# Mutating a minibinder against thymidylate kinase

The target is thymidylate kinase: MIIVVEGISAAGKTTWCRQHASQNLIKESYPEKRPDRHADPIEAARLWTEWNSKRWSDALAMEQATGVAVCDTDPLKLHFSWALWQISEAPEAEWLANLEFAREAIQNRRLGFADRYLFKRIDSQVAQQQRDRDTARPRPNFDLHLQLHSSLTRWYVTIAEVMPGKLVWDLPQTLPPIEMTASPHRYDLTLFDRFIGLLPRAEQRP

The starting binder is: SAEEFISELREQAEDLRNGGHPFPKGDEETVDKLIALLSKVNDPEEAEELLDSEDFSEVYHEFLWVLS

The two are predicted to dock like this:
């Protein structure tokens, strides 16, 4: 079983992973040299996909050794690439490059869907109170944070629409029950294409 | 609130920094700069001032790229 733990608020996510999954944990990690997306966005997308595929391979090895892998941050990583495009922090061409390389990786079983997703939300009442108090003075960085959270939430809501029962909201007090059989959806390209087609399109900035 | 956003962001950056995995050298600098900025906040007014600052804006945008 491969479990992904996600959410924009890191405060509880990493602590929860260490408390509940320390022996099965695939930590969030990054390459020593960051790919230069400004110099060559297509090559950067390829290199990130290779790195993400390494994290997925580590998850498969952990699953084989212990029965369960818990990934602190989704090895697929497409959710973040999509969200940056959705909120106009990255161009569509970069999203499409990451999408194409990830799709190829799924076809070759180098990336896949997790068997379960745990998505930590921010409190909706706190988020609304923050927006209401902050509209009296512009707060572009805080608004960006809330927009990013909304986009990441949409990604996992859409996961739940195409794969019912795969999403658990927030961080439970115990790991979900371990399923010994991998999901049939893990490398399903038809399902992947359907999922991508259900995502909202970003508005173009003037 | 501004304090809550900064607290969550600081914890995210510290968890990432202390995660025990190799960091790209440029990304390590971005994370350390962010933690340094966030650590200066001691009250709600300083939190509001930080969120309005250009220094925070630059580092925060770089930090989003660290997460990507």
């Amino acid at each position: 079983m491969i479990i992904v733990v996600e959410g924009i608020s890191a405060a509880g996510k990493t602590t929860w992973c260490r408390q509940h999954a320390s022996q099965n944990l695939i930590k969030e990690s990054y390459p020593e040299k960051r790919p230069d997306r400004h110099a060559d966005p297509i090559e950067a997308a390829r290199l990130w996909t290779e790195w993400n595929s390494k994290r997925w391979s580590d998850a498969l090895a952990m699953e084989q050794a212990t029965g369960v892998a818990v990934c602190d941050t989704d090895p697929l990583k497409l959710h973040f690439s999509w969200a940056l495009w959705q909120i106009s922090e990255a161009p569509e061409a970069e999203w499409l490059a990451n999408l194409e390389f990830a799709r190829e990786a799924i076809q070759n079983r180098r990336l896949g869907f997790a068997d379960r997703y745990l998505f930590k939300r921010i409190d909706s009442q706190v988020a609304q109170q923050q927006r209401d108090r902050d509209t009296a003075r512009p707060r572009p960085n805080f608004d960006l944070h809330l927009q990013l959270h909304s986009s990441l939430t949409r990604w996992y809501v859409t996961i739940a629409e195409v794969m019912p029962g795969k999403l658990v909201w927030d961080l439970p007090q115990t790991l979900p029950p371990i399923e010994m059989t991998a999901s049939p959806h893990r490398y399903d390209l038809t399902l992947f294409d359907r999922f991508i087609g259900l995502l909202p399109r970003a508005e173009q900035r003037p | 609130s501004a304090e809550e956003f900064i607290s969550e962001l600081r914890e995210q950056a510290e968890d990432l920094r202390n995660g025990g995995h190799p960091f790209p050298k440029g990304d390590e600098e971005t994370v350390d700069k962010l933690i340094a900025l966030l650590s200066k906040v001691n009250d709600p007014e300083e939190a509001e001032e930080l969120l309005d600052s250009e220094d925070f804006s630059e580092v925060y945008h770089e930090f989003l790229w660290v997460l990507s």

Every structure and binding outcome here is a computed prediction, not a measurement.

## Round 1: P to N at position 22, W to H at position 65

Q: The starting binder has no reliable placement, so its loop residue P22 and helix 4 residue W65 have no assignable contacts. Is this variant a tighter or looser binder?

A: Tighter, by prediction, and it becomes the current lead. N22 forms backbone hydrogen bonds with target E32 and R34 and touches K33. H65 rests against target R37, E89 and A90, hydrogen-bonding to the E89 backbone. Asparagine offers a backbone NH that proline lacks, which may help, but either mutation could be responsible.

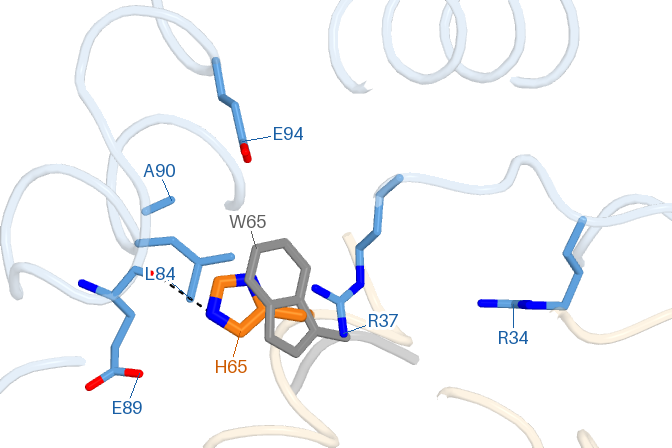
W to H at position 65, with the old side chain gray, the new orange, and target residues including R37, E89 and A90 blue. In every panel, a dashed line is a polar contact in that particular model; the description keeps to bonds found in a majority of the models.

## Round 2: D to I at position 52, F to T at position 56

Q: Binder D52, in helix 3, forms salt bridges with target R137 and R139; F56, in helix 4, touches target N141. Would this variant outcompete the current lead?

A: No, it is predicted to lose, and it has no dependable placement. Removing a complementary charge, an aromatic surface or both plausibly undermines docking.

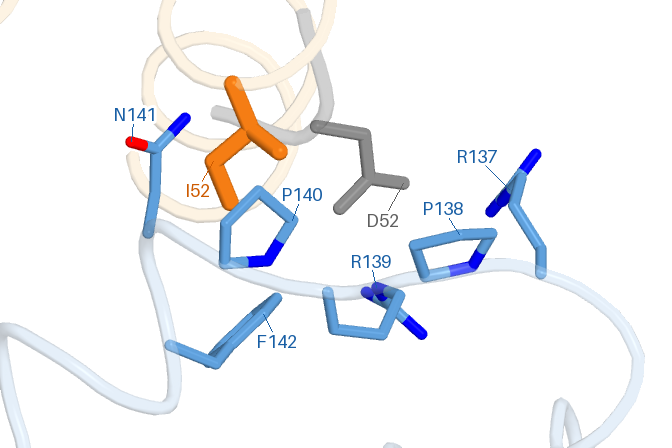
D to I at position 52, overlaid on the earlier pose beside target R137 and R139.

## Round 3: P to H at position 24, S to F at position 57

Q: The binder's loop residue P24 touches target D36, and S57, in helix 4, hydrogen-bonds to target N141. Should this variant bind worse than the current lead?

A: Yes, far worse in the prediction, with no clear docking arrangement. Phenylalanine cannot replace serine's hydrogen bond, and losing proline may loosen the loop.

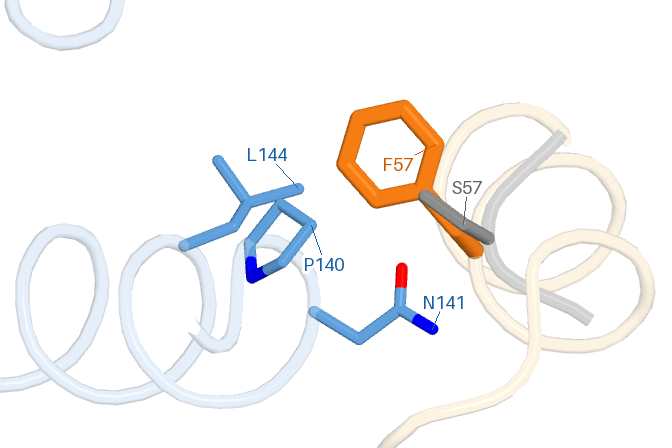
S to F at position 57, with target P140, N141 and L144.

## Round 4: L to D at position 51

Q: Binder L51, in helix 3, hydrogen-bonds to target N141 through its backbone. Does aspartate improve on the current lead?

A: Yes, predicted binding improves greatly, and the mutation is kept. D51 retains that bond, lies against target R139 and N141, and adds hydrogen bonds to the target backbone at N141 and F142. A carboxylate can accept bonds from backbone NH groups, which likely explains the gain. Binder F5 and Y60 also reach target N141, although D52 loses its bridge to target R139.

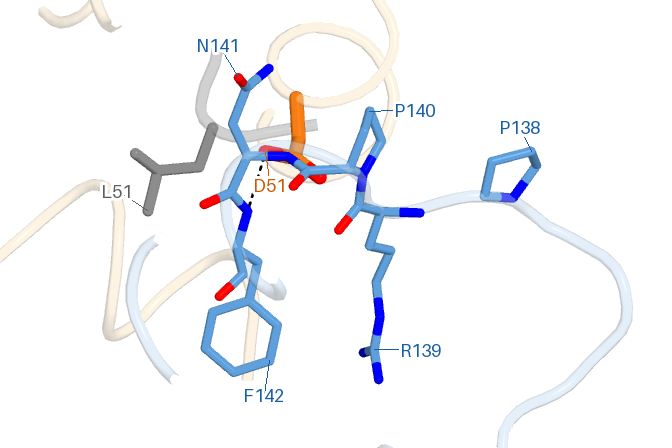
L to D at position 51, with target R139, N141 and F142.

## Round 5: A to Y at position 2, G to E at position 19

Q: Binder A2, in helix 1, grazes target F142, while loop residue G19 has no stable contact. Suppose both mutations enter the current lead: what happens?

A: Binding is predicted to weaken. Y2 meets target R139 and F142, and E19 meets target Y30. These added contacts do not explain the decline.

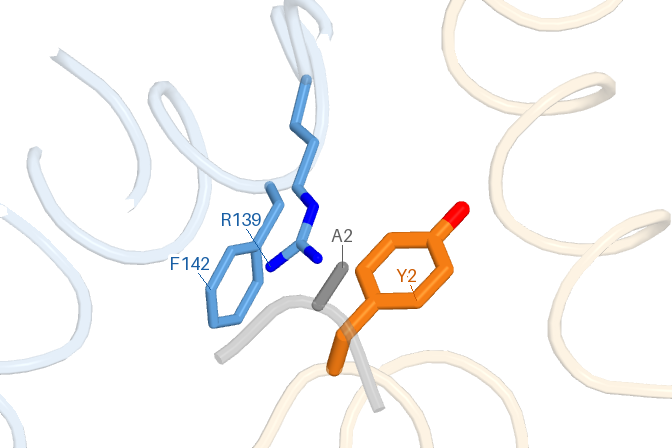
A to Y at position 2, with target R139 and F142.

## Round 6: N to P at position 22, D to L at position 51

Q: Binder N22 now only brushes target P31 and E32, while D51 bonds to the backbone of target N141 and F142. Do these reversions improve or spoil the current lead's binding?

A: They are predicted to spoil it badly. P22 touches target E32, and L51 keeps only its backbone bond to target N141. Given round 4, losing aspartate probably accounts for much of the drop.

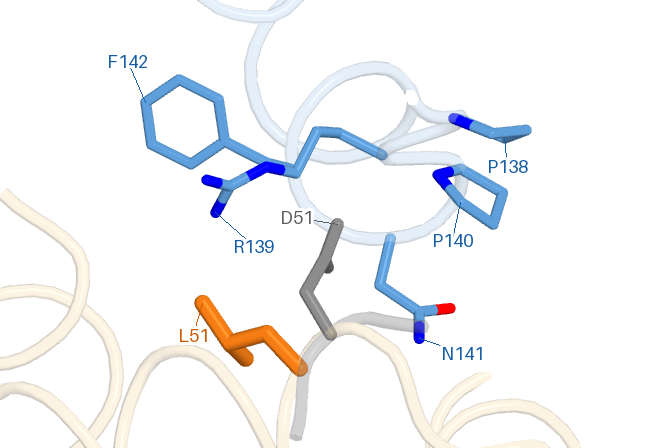
D to L at position 51, with target R139, N141 and F142.

## Round 7: N to G at position 22, D to L at position 51

Q: Again, binder N22 skims target P31 and E32, and D51 holds target N141 and F142. Is this variant tighter or looser than the current lead?

A: Looser, as modelled. G22 makes a backbone hydrogen bond with target E32, while L51 again lacks aspartate's extra bonds. The milder loss than in round 6 suggests that position 22 tolerates glycine better than proline, perhaps because glycine has a backbone NH.

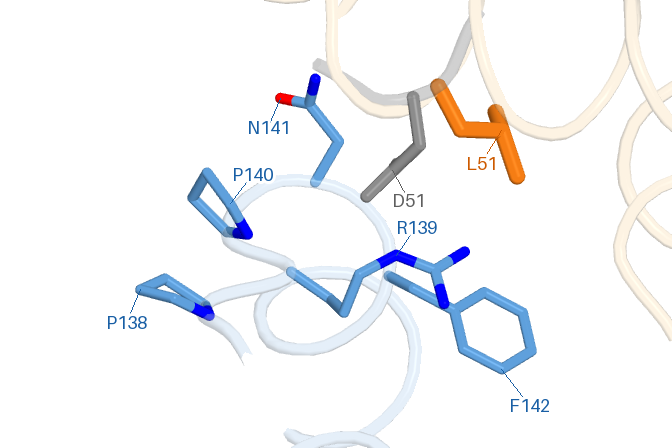
D to L at position 51, beside target P138 through F142.

## Round 8: Q to D at position 12, S to P at position 68

Q: Binder Q12, in helix 1, touches target A10, and the terminal S68 touches target F80. Would this variant outcompete the current lead?

A: Yes, it is expected to, and both mutations carry forward. D12 hydrogen-bonds to the backbone of target A10, whereas P68 only grazes target Y30, R34, W48, K77 and F80. Another aspartate meeting target backbone is a plausible cause, though this round cannot separate the mutations.

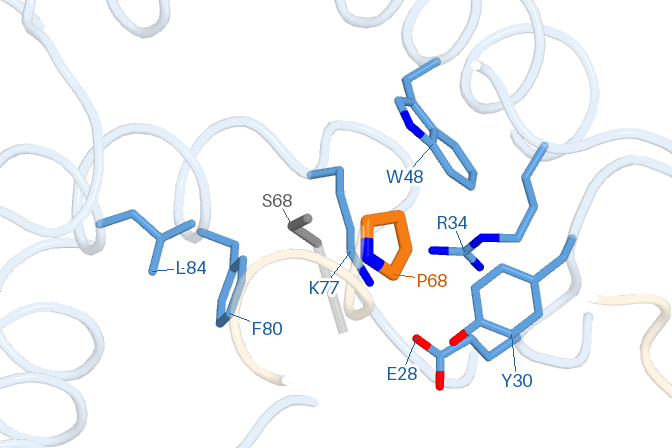
S to P at position 68, with target W48, K77 and F80.

## Round 9: Y to R at position 60, L to Y at position 64

Q: In binder helix 4, Y60 lies against target N141 and L144, and L64 against target L84 and E89. Should this variant bind worse than the current lead?

A: Yes, predicted binding is far worse, and no reliable placement emerges. Added charge and bulk probably suit this partly hydrophobic patch poorly.

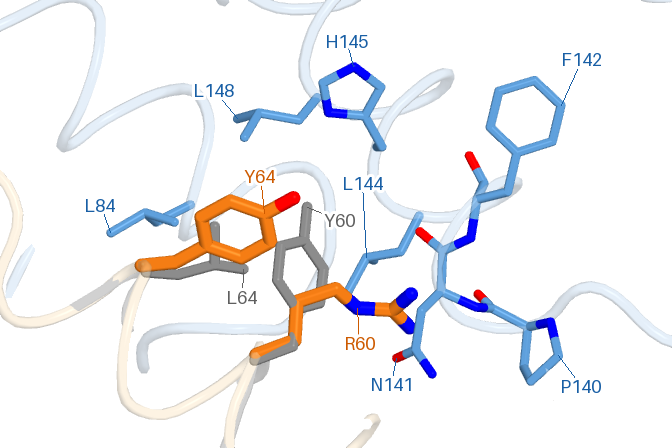
Y to R at position 60 and L to Y at position 64, overlaid on the earlier pose near target L84, N141 and L144.

## Round 10: F to L at position 5, E to K at position 45, H to R at position 65

Q: Binder F5, in helix 1, contacts target N141, F142 and H145; E45, in helix 3, grazes target R137; H65 meets target R37, E89 and A90. Does this version improve on the current lead?

A: No, computed binding declines, and the binder shifts. L5 touches target F142 and L146, K45 has no lasting contact, and R65 moves to target H38. New positive charges near target arginines may contribute, as may the lost ring.

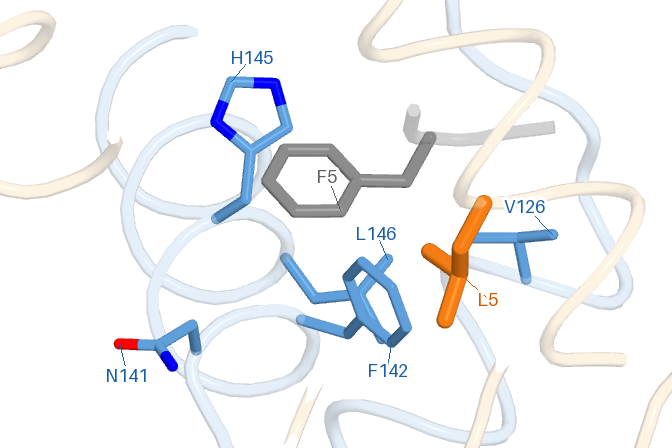
F to L at position 5, with target F142, H145 and L146.

## Round 11: P to G at position 24, E to R at position 62

Q: Binder P24 now rests on target R34, and E62, in helix 4, forms a salt bridge with target R37. What happens if the current lead takes both mutations?

A: Binding is expected to weaken sharply. G24 merely brushes target E32, R62 finds no steady partner, and binder D27 also loses its bridge to target R37. Charge repulsion and a floppier loop are both plausible causes.

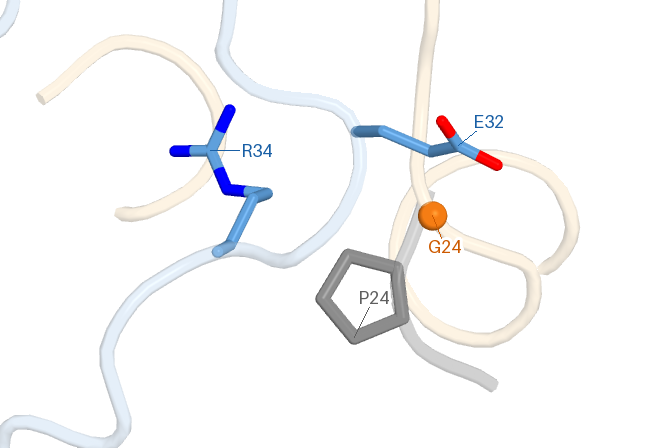
P to G at position 24, with target E32 and R34.

## Round 12: F to E at position 23, D to Q at position 27

Q: The binder's loop residue F23 leans on target R34, and D27, in helix 2, pairs with target R37. Do these mutations improve or spoil the current lead's binding?

A: They spoil predicted binding severely. E23 gains a salt bridge with target R34, but Q27 only skims target R34, P35 and D36, and binder E62 loses its bridge to target R37. The new pairing apparently cannot replace those lost.

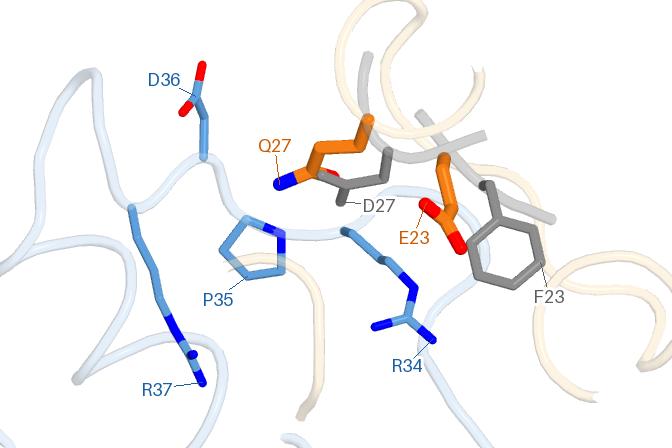
F to E at position 23 and D to Q at position 27, with target R34 through R37.

## Round 13: L to I at position 16, E to Y at position 62

Q: Binder L16, in helix 1, touches target Y30, and E62 pairs with target R37. Is this variant tighter or looser than the current lead?

A: Much looser, by prediction. Neither new residue holds a steady contact; binder H21 also leaves target Y30, and D27 loses its bridge to target R37. As in round 11, removing the acid at position 62 may matter, though branched isoleucine could also fit poorly.

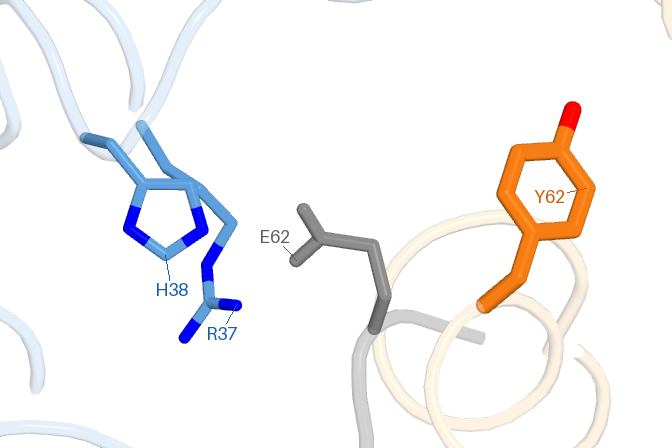
E to Y at position 62, with target R37 and H38.

## Round 14: E to N at position 8, Y to T at position 60

Q: Binder E8, in helix 1, grazes target S9, while Y60 lies against target N141 and L144. Would this variant outcompete the current lead?

A: No, it is predicted to lose heavily, with no trustworthy placement. Together with round 9, this suggests that the ring at position 60 matters, although neither round changes it alone.

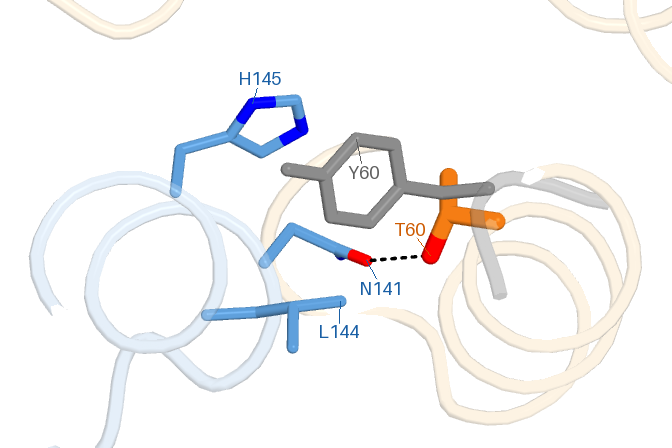
Y to T at position 60, with target N141, L144 and H145.

## Round 15: H to Y at position 21

Q: The binder's loop residue H21 sits against target Y30. Should the tyrosine variant bind worse than the current lead?

A: Yes, far worse, as computed. Y21 still touches target Y30, but binder D27 loses its bridge to target R37, and L67 leaves target F80. The larger ring may disturb how the binder sits.

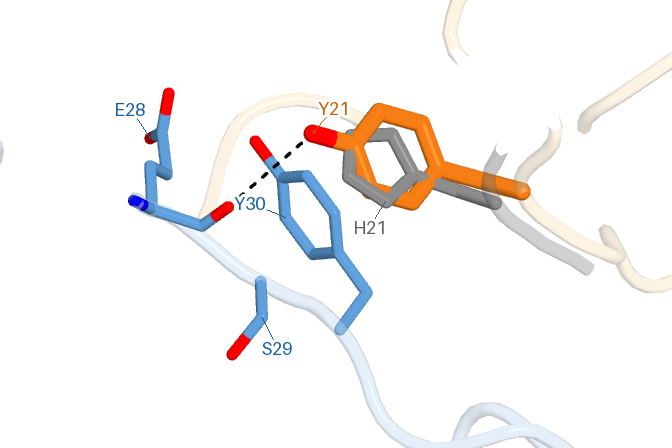
H to Y at position 21, with target E28, S29 and Y30.

## Round 16: A to V at position 2, E to D at position 48, L to I at position 67

Q: Binder A2 brushes target F142; E48, in helix 3, forms a salt bridge with target R139; L67, in helix 4, touches target F80. Does this version improve on the current lead?

A: Yes, modelled binding improves, and all three mutations stay. V2 meets target R139 and F142, D48 trades the bridge for contact with target R137, and I67 stays on target F80. Binder D51 also settles against target F142. Snugger packing may explain the gain, but no single mutation can be credited.

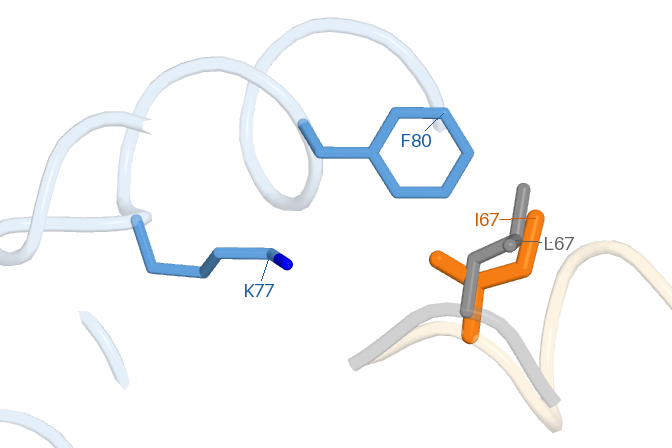
L to I at position 67, with target K77 and F80.

## Round 17: P to S at position 68

Q: Binder P68 now touches target F80 and hydrogen-bonds through its backbone to target W48. Suppose serine returns: what happens to binding?

A: Little change is predicted, so the current lead stays. S68 still contacts target F80. Proline seems dispensable, hinting that D12 drives the gain in round 8.

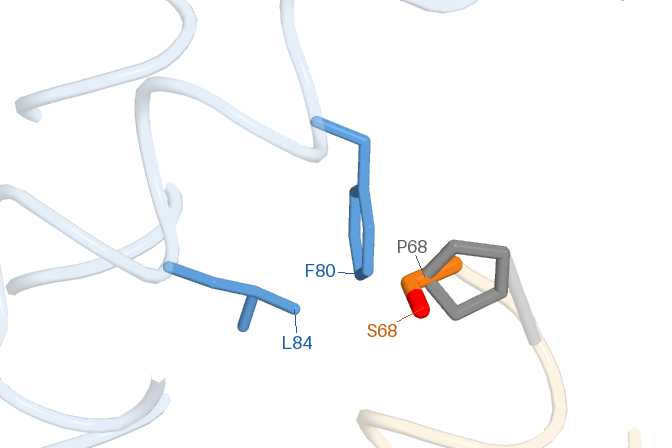
P to S at position 68, with target F80 and L84.

## Round 18: S to L at position 1, D to M at position 12

Q: The binder's terminal S1 skims target V126, Q130 and F142, while D12 touches target A10 and bonds to the backbone of target A11. Do these mutations improve or spoil the current lead's binding?

A: They are expected to spoil it greatly. L1 only grazes target V126 and Q130, and M12 scarcely reaches target I8. Contacts with target Y30, E32 and R37 also disappear. Losing aspartate's hydrogen bond is a likely contributor.

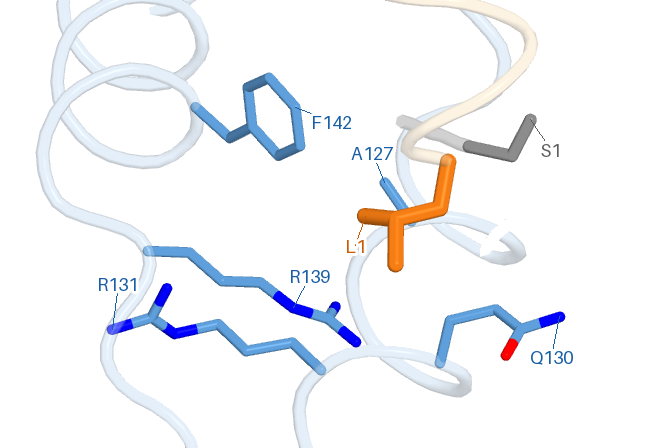
S to L at position 1, with target Q130 and F142.

## What this target wants from a binder

The best design is the round 16 variant, predicted to bind far better than the start, with a confidently modelled interface. It carries V2, D12, N22, D48, D51, H65, I67 and P68.

Its sequence is: SVEEFISELREDAEDLRNGGHNFPKGDEETVDKLIALLSKVNDPEEADELDDSEDFSEVYHEFLHVIP

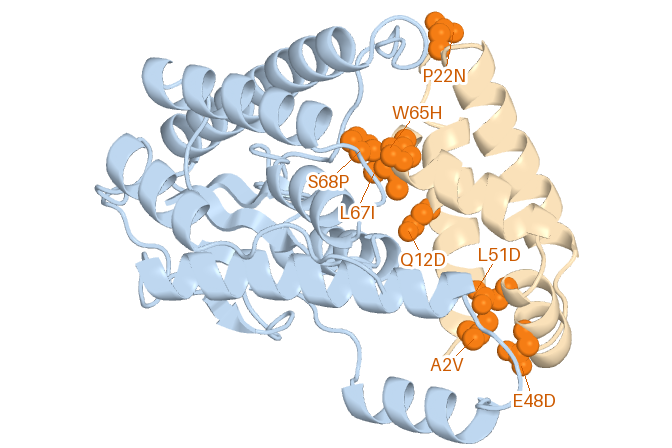
The final complex, with the target pale blue, the binder pale orange, and side chains that differ from the start as orange spheres.

The predictions favor short acids that hydrogen-bond to target backbone: most clearly binder D51 at target N141 and F142, and probably D12 at target A10 and A11. They also favor acids at binder positions 27 and 62 to pair with target R37, and histidine over tyrosine at position 21, beside target Y30.

With less certainty, since these positions change only alongside others, they favor aromatic binder F5 and Y60 around target N141, aliphatic L64 and I67 against target L84 and F80, H65 beside target E89, and a backbone NH at position 22. Position 68 accepts proline or serine.

They disfavor removing the acids at positions 12, 27, 51 and 62, placing positive charges near the target's arginines, and putting bulky rings at positions 57 and 64.